Designing an antibody Fv against Legionella ArcB

The target comes from the aerobic respiration control sensor protein ArcB of Legionella. Its site combines a loop with exposed backbone, several acidic side chains, and a hydrophobic patch on the neighbouring helices. All structures and binding outcomes here are computed rather than measured.

Target sequence: MNKPYRILVVEDSQPAQVVAKQHLTDLDCVVDIAADGDSAIEKCNTVPYDVVLMDLGLYPGENGFEVAKLIKTKSIHNKNTPIIVLSIHSEAQFYEQAKDAYISGFISKPFTRFEATEVVNFIGGDSFKSAI

Starting Fv: VH: QVQLVQSGAEVKKPGSSVKVSCKASGYTSNSKLASWVRQAPGQGLEWIGGIRIKLDYPNYNAKFQGRVTITVDKSTTTAYMELSSLRSEDTAVYFCARLIKKEDGEFEDVWGQGTTVTVSS VL: DIQMTQSPSSLSASVGDRVTITCKASQSVLSSVAWYQQKPGKAPKFLIYAASKRASGVPDRFSGSGSGTDFTLTISSLQPEDFATYFCQQLFSPPFTFGQGTKLEIK

Here is the predicted structure of the unmutated complex.
């Protein structure tokens, strides 16, 4: 019996949280939500995830790259967990920051069932189109 | 209502260290980040670093490369910024600041009054 | 480091004037830009965050716009208390750099 994938969604917008959770739950994932970087880091300190979906714009003075770097450098449970950035911008303009923060790839917003399916396929061994 | 009160002005010699305190009063549970910013005479603003208060995770401007330490003492609600190996170009007013999230989701800032540090030989 | 370039460096205006100050980032910062007002001898004061959202208690004559690299602060009808220096700051990637400032003087 396969264990469901466990996914952390880091997103400060409640409507966006609800949409992402619904699409991933419809694909049999277990979804945790973090509304900010501190919550994401705390959850990653205690729960192993199969992937972290990271919104780039969070609390003022905080971005998803910095949160991702903290997870990768501070978390025992998620040191090797892939982090995928959610962005409406081209990944090319953030390539150096993403590389420094150990980002595995980018996925576009808005987050639809198509994007949720790409996430599930990525966990299953496929590459993202914008993999790093 | 949150207020930040900083320690008093200091005159230092090159090569010495300074530690500026920033005591918070009032309700601070909606404040996650504390920041330090300086302003040299007649100049603009420069971000020194900050700290994630709950996690106790500092972040520094690489310009200060190993000369700055930012800490927080949660029991006294006081943040500290220590700058070592002082140089004349470190002469500035040093500010602490916190970002407060209000109930309606809007943000406001709170700043300390500033601490003048003068480095002269 | 991301550079923030403000223009103009100074300007003179009269009470009631509309004023526009711009800020350009050397690379995209999304909408993670704040604007501050600073009066002589005082700490800066948060006016705008996330490029366009007013901070709590800031009058509606202050507005911000832009995303990516180009950002604007507008004061729609200057009041006597608005004569100050204004700074932009990117809050996207450390170090969180400020623009060099725009001094707004009474004409």
């Amino acid at each position: 019996m396969n264990k469901p994938y466990r996914i952390l969604v880091v997103e400060d917008s409640q409507p966006a949280q609800v949409v992402a959770k619904q699409h991933l739950t419809d694909l049999d994932c277990v979804v945790d939500i973090a509304a900010d970087g501190d919550s994401a880091i705390e959850k990653c300190n205690t729960v192993p995830y199969d992937v972290v979906l990271m919104d780039l714009g969070l609390y003022p003075g905080e971005n998803g790259f910095e949160v991702a770097k903290l997870i990768k450098t501070k978390s025992i449970h998620n040191k090797n967990t892939p982090i995928i950035v959610l962005s409406i911008h081209s990944e090319a303009q953030f390539y150096e920051q993403a590389k420094d923060a150990y980002i595995s790839g980018f996925i576009s917003k808005p987050f639809t069932r198509f994007e949720a399916t790409e996430v599930v396929n990525f966990i299953g061994g496929d590459s993202f189109k914008s993999a790093i | 209502q949150v207020q930040l009160v900083q320690s008093g002005a200091e005159v230092k010699k090159p090569g010495s260290s300074v530690k500026v305190s920033c005591k918070a009063s009032g309700y601070t549970s909606n404040s996650k980040l504390a920041s330090w910013v300086r302003q040299a005479p007649g100049q603009g603003l420069e971000w020194i670093g900050g700290i994630r208060i709950k996690l106790d995770y500092p972040n520094y401007n690489a310009k200060f490369q190993g000369r700055v330490t930012i800490t927080v003492d949660k029991s006294t609600t006081t943040a500290y910024m220590e700058l070592s190996s002082l140089r004349s170009e470190d002469t500035a007013v040093y500010f602490c600041a916190r970002l407060i999230k209000k109930e309606d989701g809007e943000f406001e800032d709170v700043w300390g009054q500033g601490t003048t540090v003068t480095v002269s030989s | 480091d991301i550079q923030m370039t403000q223009s103009p460096s100074s300007l003179s205006a009269s009470v009631g004037d509309r004023v526009t100050i711009t800020c350009k980032a050397s690379q995209s910062v999304l909408s993670s830009v704040a604007w501050y007002q600073q009066k002589p001898g005082k700490a800066p004061k948060f006016l705008i965050y996330a490029a366009s959202k007013r901070a709590s208690g800031v009058p509606d004559r202050f507005s911000g716009s832009g995303s990516g690299t180009d950002f604007t602060l507008t004061i729609s009808s200057l009041q006597p208390e608005d004569f100050a220096t204004y700074f932009c700051q990117q809050l996207f990637s450390p170090p969180f750099t400020f623009g060099q400032g725009t001094k707004l003087e009474i004409k």

Numbering is sequential along each chain. Each mutant is made from the current lead, the best design so far, and compared with it.

The first mutant combines heavy-chain R52V and F107W with light-chain L30P. In the starting design, R52 forms salt bridges with target D38 and E62, F107 rests on target Y59 and P60, and L30 meets target L56, H89 and F94. With these substitutions, predicted binding appears greatly diminished. No reliable pose emerges, and the loss cannot be assigned to any one change.

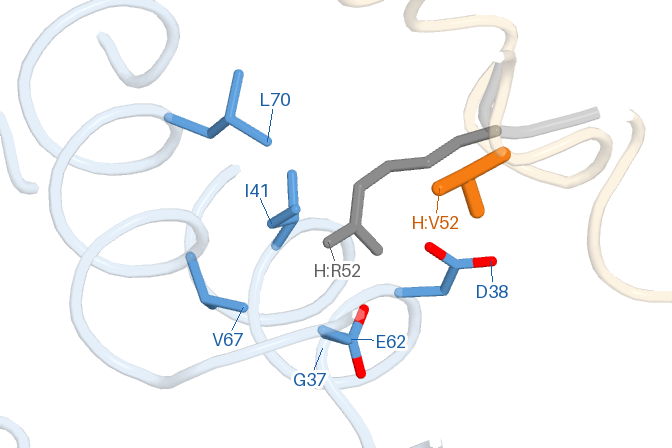
Heavy-chain R52V overlaid on the earlier pose, with the old side chain gray, the new one orange, and target residues including D38, E62 and L70 blue. The close-ups each come from a single predicted structure, whose polar contacts are dashed; the discussion ignores those that don't recur across predictions.

Heavy-chain R52K alone replaces the same arginine, which also leans on target L70. With lysine in place, the Fv is predicted to bind better, and this mutant becomes the current lead. The lysine hydrogen-bonds to the backbone of target G61, and light-chain L91 gains a backbone hydrogen bond there too. A shorter cation may let the target loop settle closer.

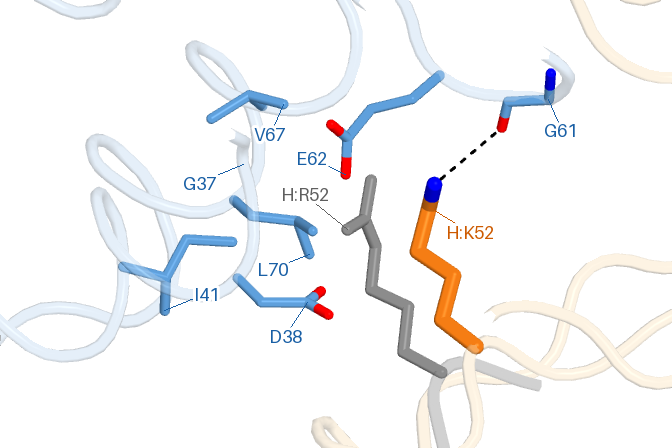
Heavy-chain R52K beside target D38, G61 and E62.

Next come heavy-chain F107Y and light-chain S32Q and S93F. F107 lies against target Y59 and P60, S32 has no lasting contact, and S93 only grazes target N63 and Q97. Together they boost modelled binding, and all three are carried forward. Y107 keeps the ring packing, Q32 hydrogen-bonds to the backbone of target Y59, and F93 covers target F65, F94 and Q97. The larger side chains probably use surface the serines could not reach, although their contributions cannot be separated.

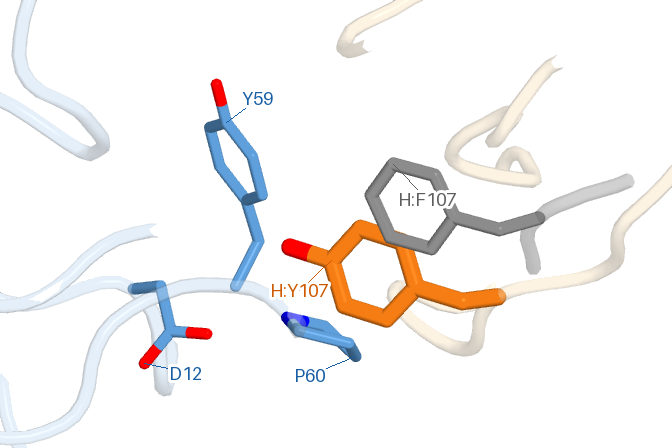
Heavy-chain F107Y beside target D12, Y59 and P60.

Heavy-chain E103S changes a CDR-H3 glutamate that makes no consistent target contact. This mutant is expected to associate about as readily as the current lead, and is not kept. Serine finds no partner either, which suggests that this side chain matters little.

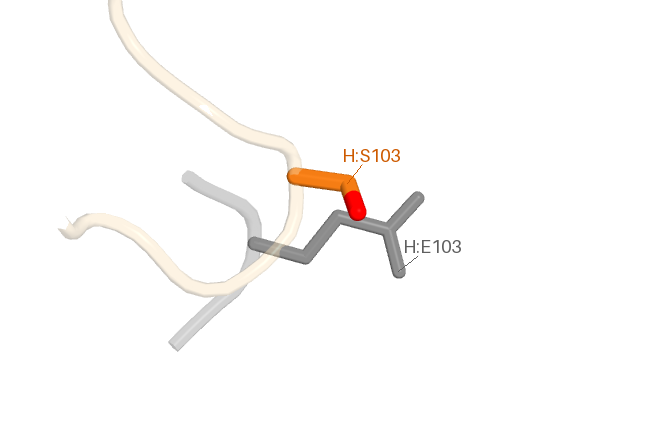
Heavy-chain E103S, with no target residue close enough to draw.

Heavy-chain D109N neutralizes another CDR-H3 acid without a consistent target contact. All told, the mutant is predicted to bind more strongly, and it becomes the current lead. The asparagine does not engage the target either, so the contacts leave this gain unexplained.

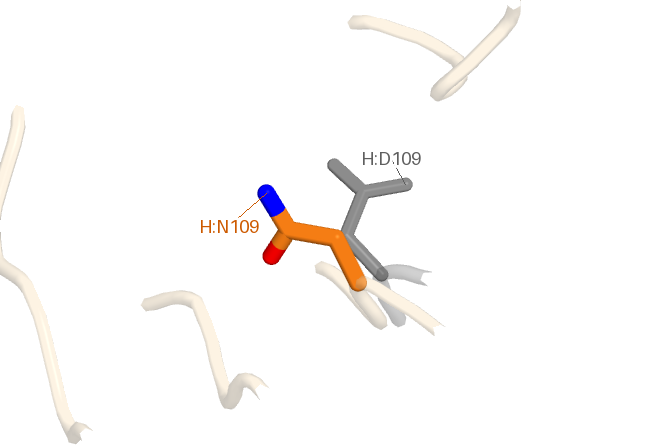
Heavy-chain D109N, with no target residue close enough to draw.

Light-chain S28N alters a CDR-L1 serine that brushes target Q93 and F94. In its presence, computed binding appears essentially unaffected, so serine stays. Asparagine hydrogen-bonds to target H89 and Q93 and touches F94, but those bonds may only repay the cost of displacing water.

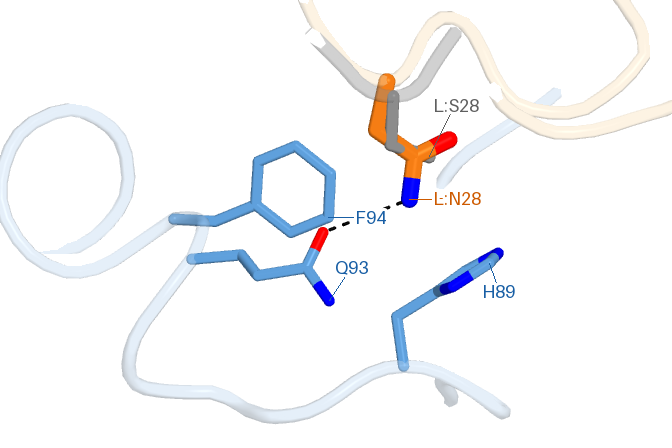
Light-chain S28N beside target H89, Q93 and F94.

Heavy-chain L55V shortens a CDR-H2 leucine lying against target D38 and I41. With valine in place, the Fv is expected to bind worse, and leucine is retained. Valine reaches only I41. Heavy-chain K52 swaps target E66 for D38, while heavy-chain K101 and Y107 lose the polar bonds to target D12 that they make in the current lead. Leucine's reach may help position the heavy chain.

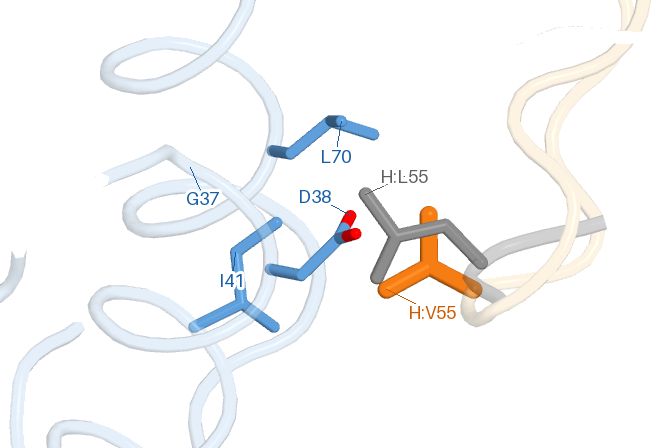
Heavy-chain L55V beside target D38 and I41.

Heavy-chain K52F replaces the CDR-H2 lysine, which in the current lead bonds to the target G61 backbone and pairs with E62 and E66. The substitution sharply reduces predicted binding and is dropped. The ring sits against target G61 and E62 but can form neither hydrogen bonds nor salt bridges, and the polar bonds to target D12 also vanish. This acidic spot seems to need a positive partner.

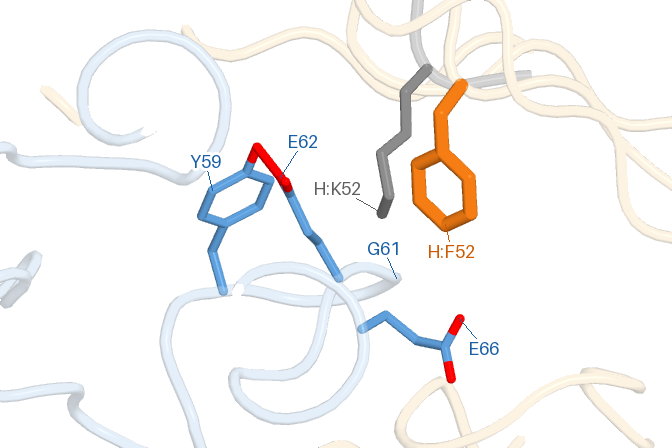
Heavy-chain K52F beside target G61, E62 and E66.

Light-chain F92R changes a CDR-L3 residue whose ring nestles against target L56, N63 and F94, and whose backbone bonds to N63. The mutant is modelled to associate far less readily than the current lead. It has no dependable pose, plausibly because a charge is costly to bury in this largely hydrophobic patch.

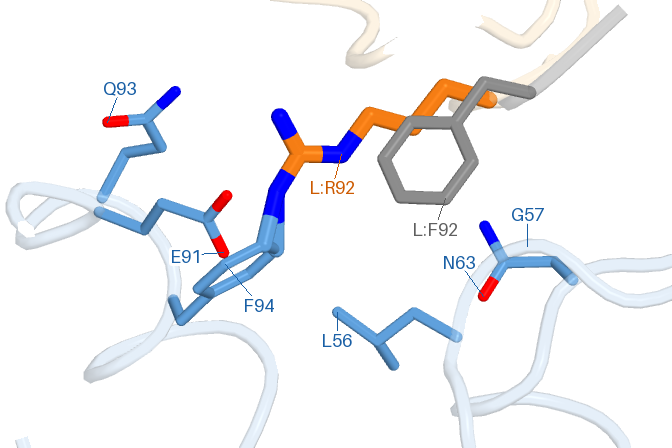
Light-chain F92R beside target L56, N63 and F94.

Another mutant joins heavy-chain Y107R with light-chain F92M and P94E. Y107 contacts target D12, Y59 and P60, F92 occupies the patch just described, and P94 skims target N63 and E66. Overall, it is computed to bind much more weakly. The pose shifts: R107 keeps only target Y59, M92 holds the backbone bond and meets target F65 and F94, and E94 lands near target E66. Charge repulsion and the loss of two rings could each contribute.

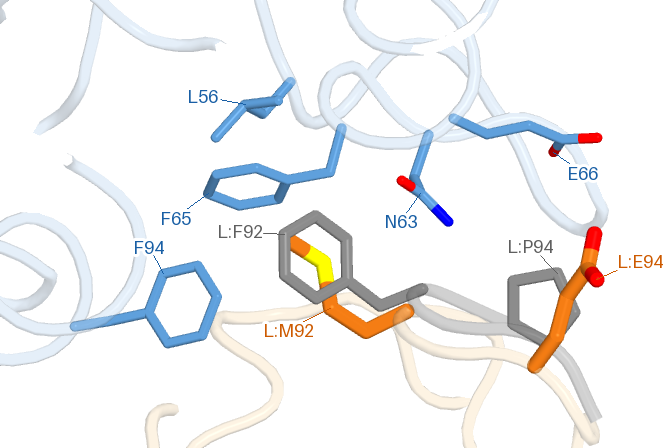
Light-chain F92M and P94E near target N63, F65, E66 and F94, with the earlier Fv overlaid on the new pose.

Heavy-chain K54S is tried with light-chain L30V and Q32I. K54 touches target D38, L30 rests on target L56 and F94, and Q32 bonds to the backbone of target L58 and Y59. With this trio, predicted binding appears much diminished, and the Fv cannot be placed with confidence. Isoleucine cannot make glutamine's side-chain hydrogen bonds, which is one possible cause.

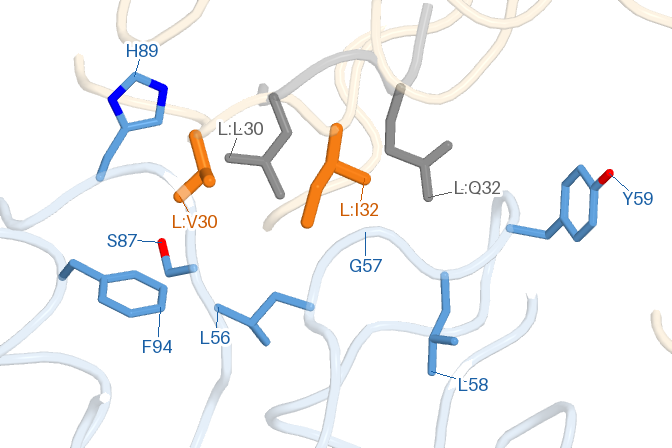
Light-chain Q32I and L30V beside target L56, L58, Y59 and F94.

Heavy-chain K54R alone changes the CDR-H2 lysine that touches target D38. With arginine in place, the Fv is predicted to bind about the same, so lysine stays. Arginine keeps that contact and adds a salt bridge to target E42, perhaps too exposed to be worth much.

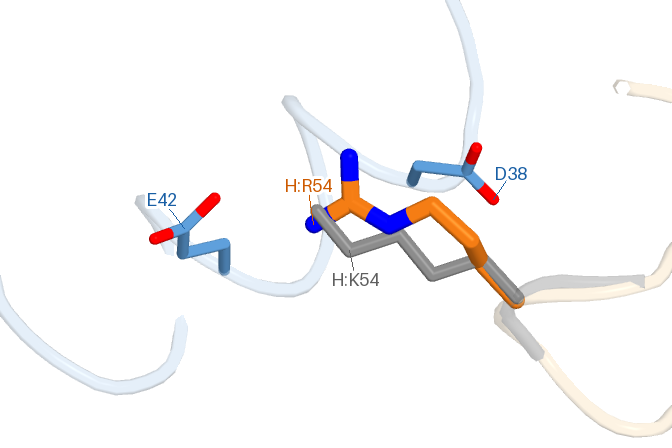
Heavy-chain K54R beside target D38 and E42.

Heavy-chain K54H replaces the same lysine at target D38. It does not appreciably alter modelled binding and is not adopted. Histidine also touches D38, suggesting that a full positive charge is dispensable here.

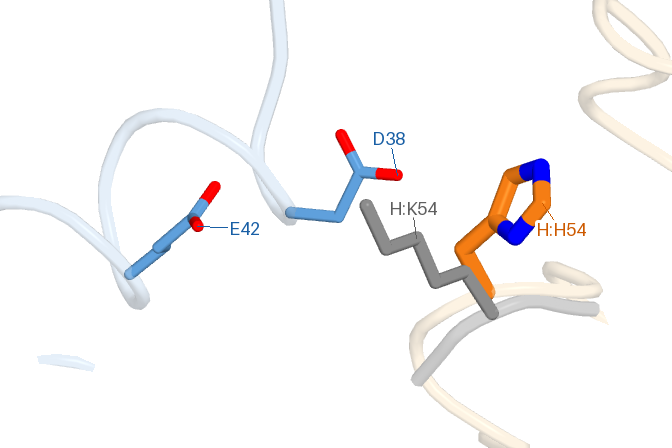
Heavy-chain K54H beside target D38 and E42.

Heavy-chain K52S, Y57G and Y107V come together. K52 engages target G61, E62 and E66, Y57 lies on target L70, and Y107 spans target D12, Y59 and P60. The mutant is expected to associate far less readily than the current lead, and no convincing pose is found. Trimming all three side chains probably removes too much interface.

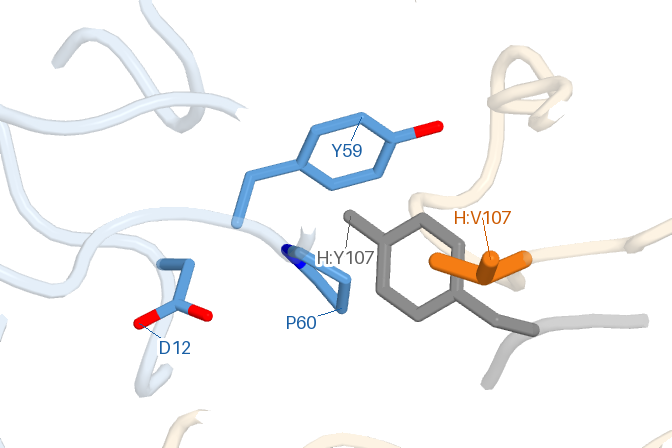
Heavy-chain Y107V beside target D12, Y59 and P60.

Heavy-chain K32S and E106Q accompany light-chain Q32F. K32 pairs with target D36 and touches Y59, E106 has no regular partner, and Q32 bonds to the target loop's backbone. All told, this mutant is predicted to bind much more weakly, with no trustworthy pose. Lost polar bonds or crowding by the new ring may be responsible.

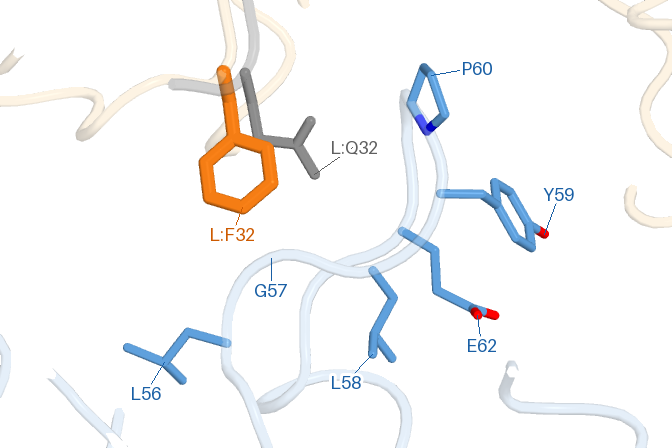
Light-chain Q32F overlaid on the earlier pose, beside target L58, Y59 and P60.

The best design overall carries heavy-chain R52K, F107Y and D109N with light-chain S32Q and S93F. It is predicted to bind far better than the start, with a confidently modelled interface.

Final Fv: VH: QVQLVQSGAEVKKPGSSVKVSCKASGYTSNSKLASWVRQAPGQGLEWIGGIKIKLDYPNYNAKFQGRVTITVDKSTTTAYMELSSLRSEDTAVYFCARLIKKEDGEYENVWGQGTTVTVSS VL: DIQMTQSPSSLSASVGDRVTITCKASQSVLSQVAWYQQKPGKAPKFLIYAASKRASGVPDRFSGSGSGTDFTLTISSLQPEDFATYFCQQLFFPPFTFGQGTKLEIK

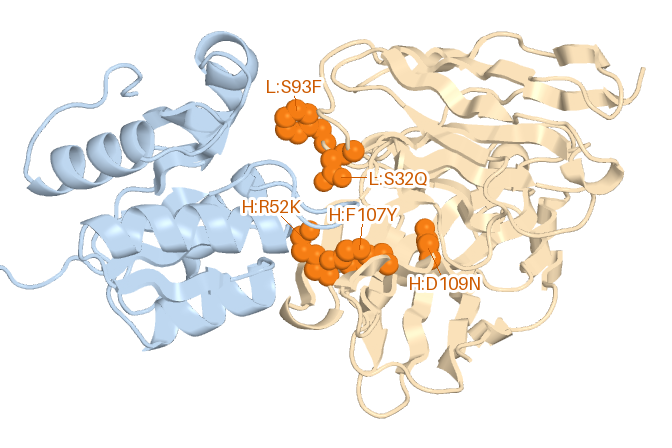
The final complex, with the target pale blue, the Fv pale orange, and side chains that differ from the start as orange spheres.

Against this target, the predictions favor heavy-chain lysines facing its acids, most clearly K52 at target E62 and E66, with K32 at D36 and K101 at D12 also present in the model. They favor leucine's reach at heavy-chain 55 and, for reasons the contacts do not reveal, asparagine at heavy-chain 109. Light-chain F92 and F93 supply rings for the patch around target F94, while heavy-chain Y107 and light-chain Q32 hold the loop around target Y59 through packing and hydrogen bonds. Of these four, only F92 is tested alone.

The predictions disfavor a hydrophobic ring at heavy-chain 52, arginine at light-chain 92, shrinking several contact residues at once, and possibly an acid near target E66. Extra polar bonds from light-chain 28 or heavy-chain 54 bring no predicted gain.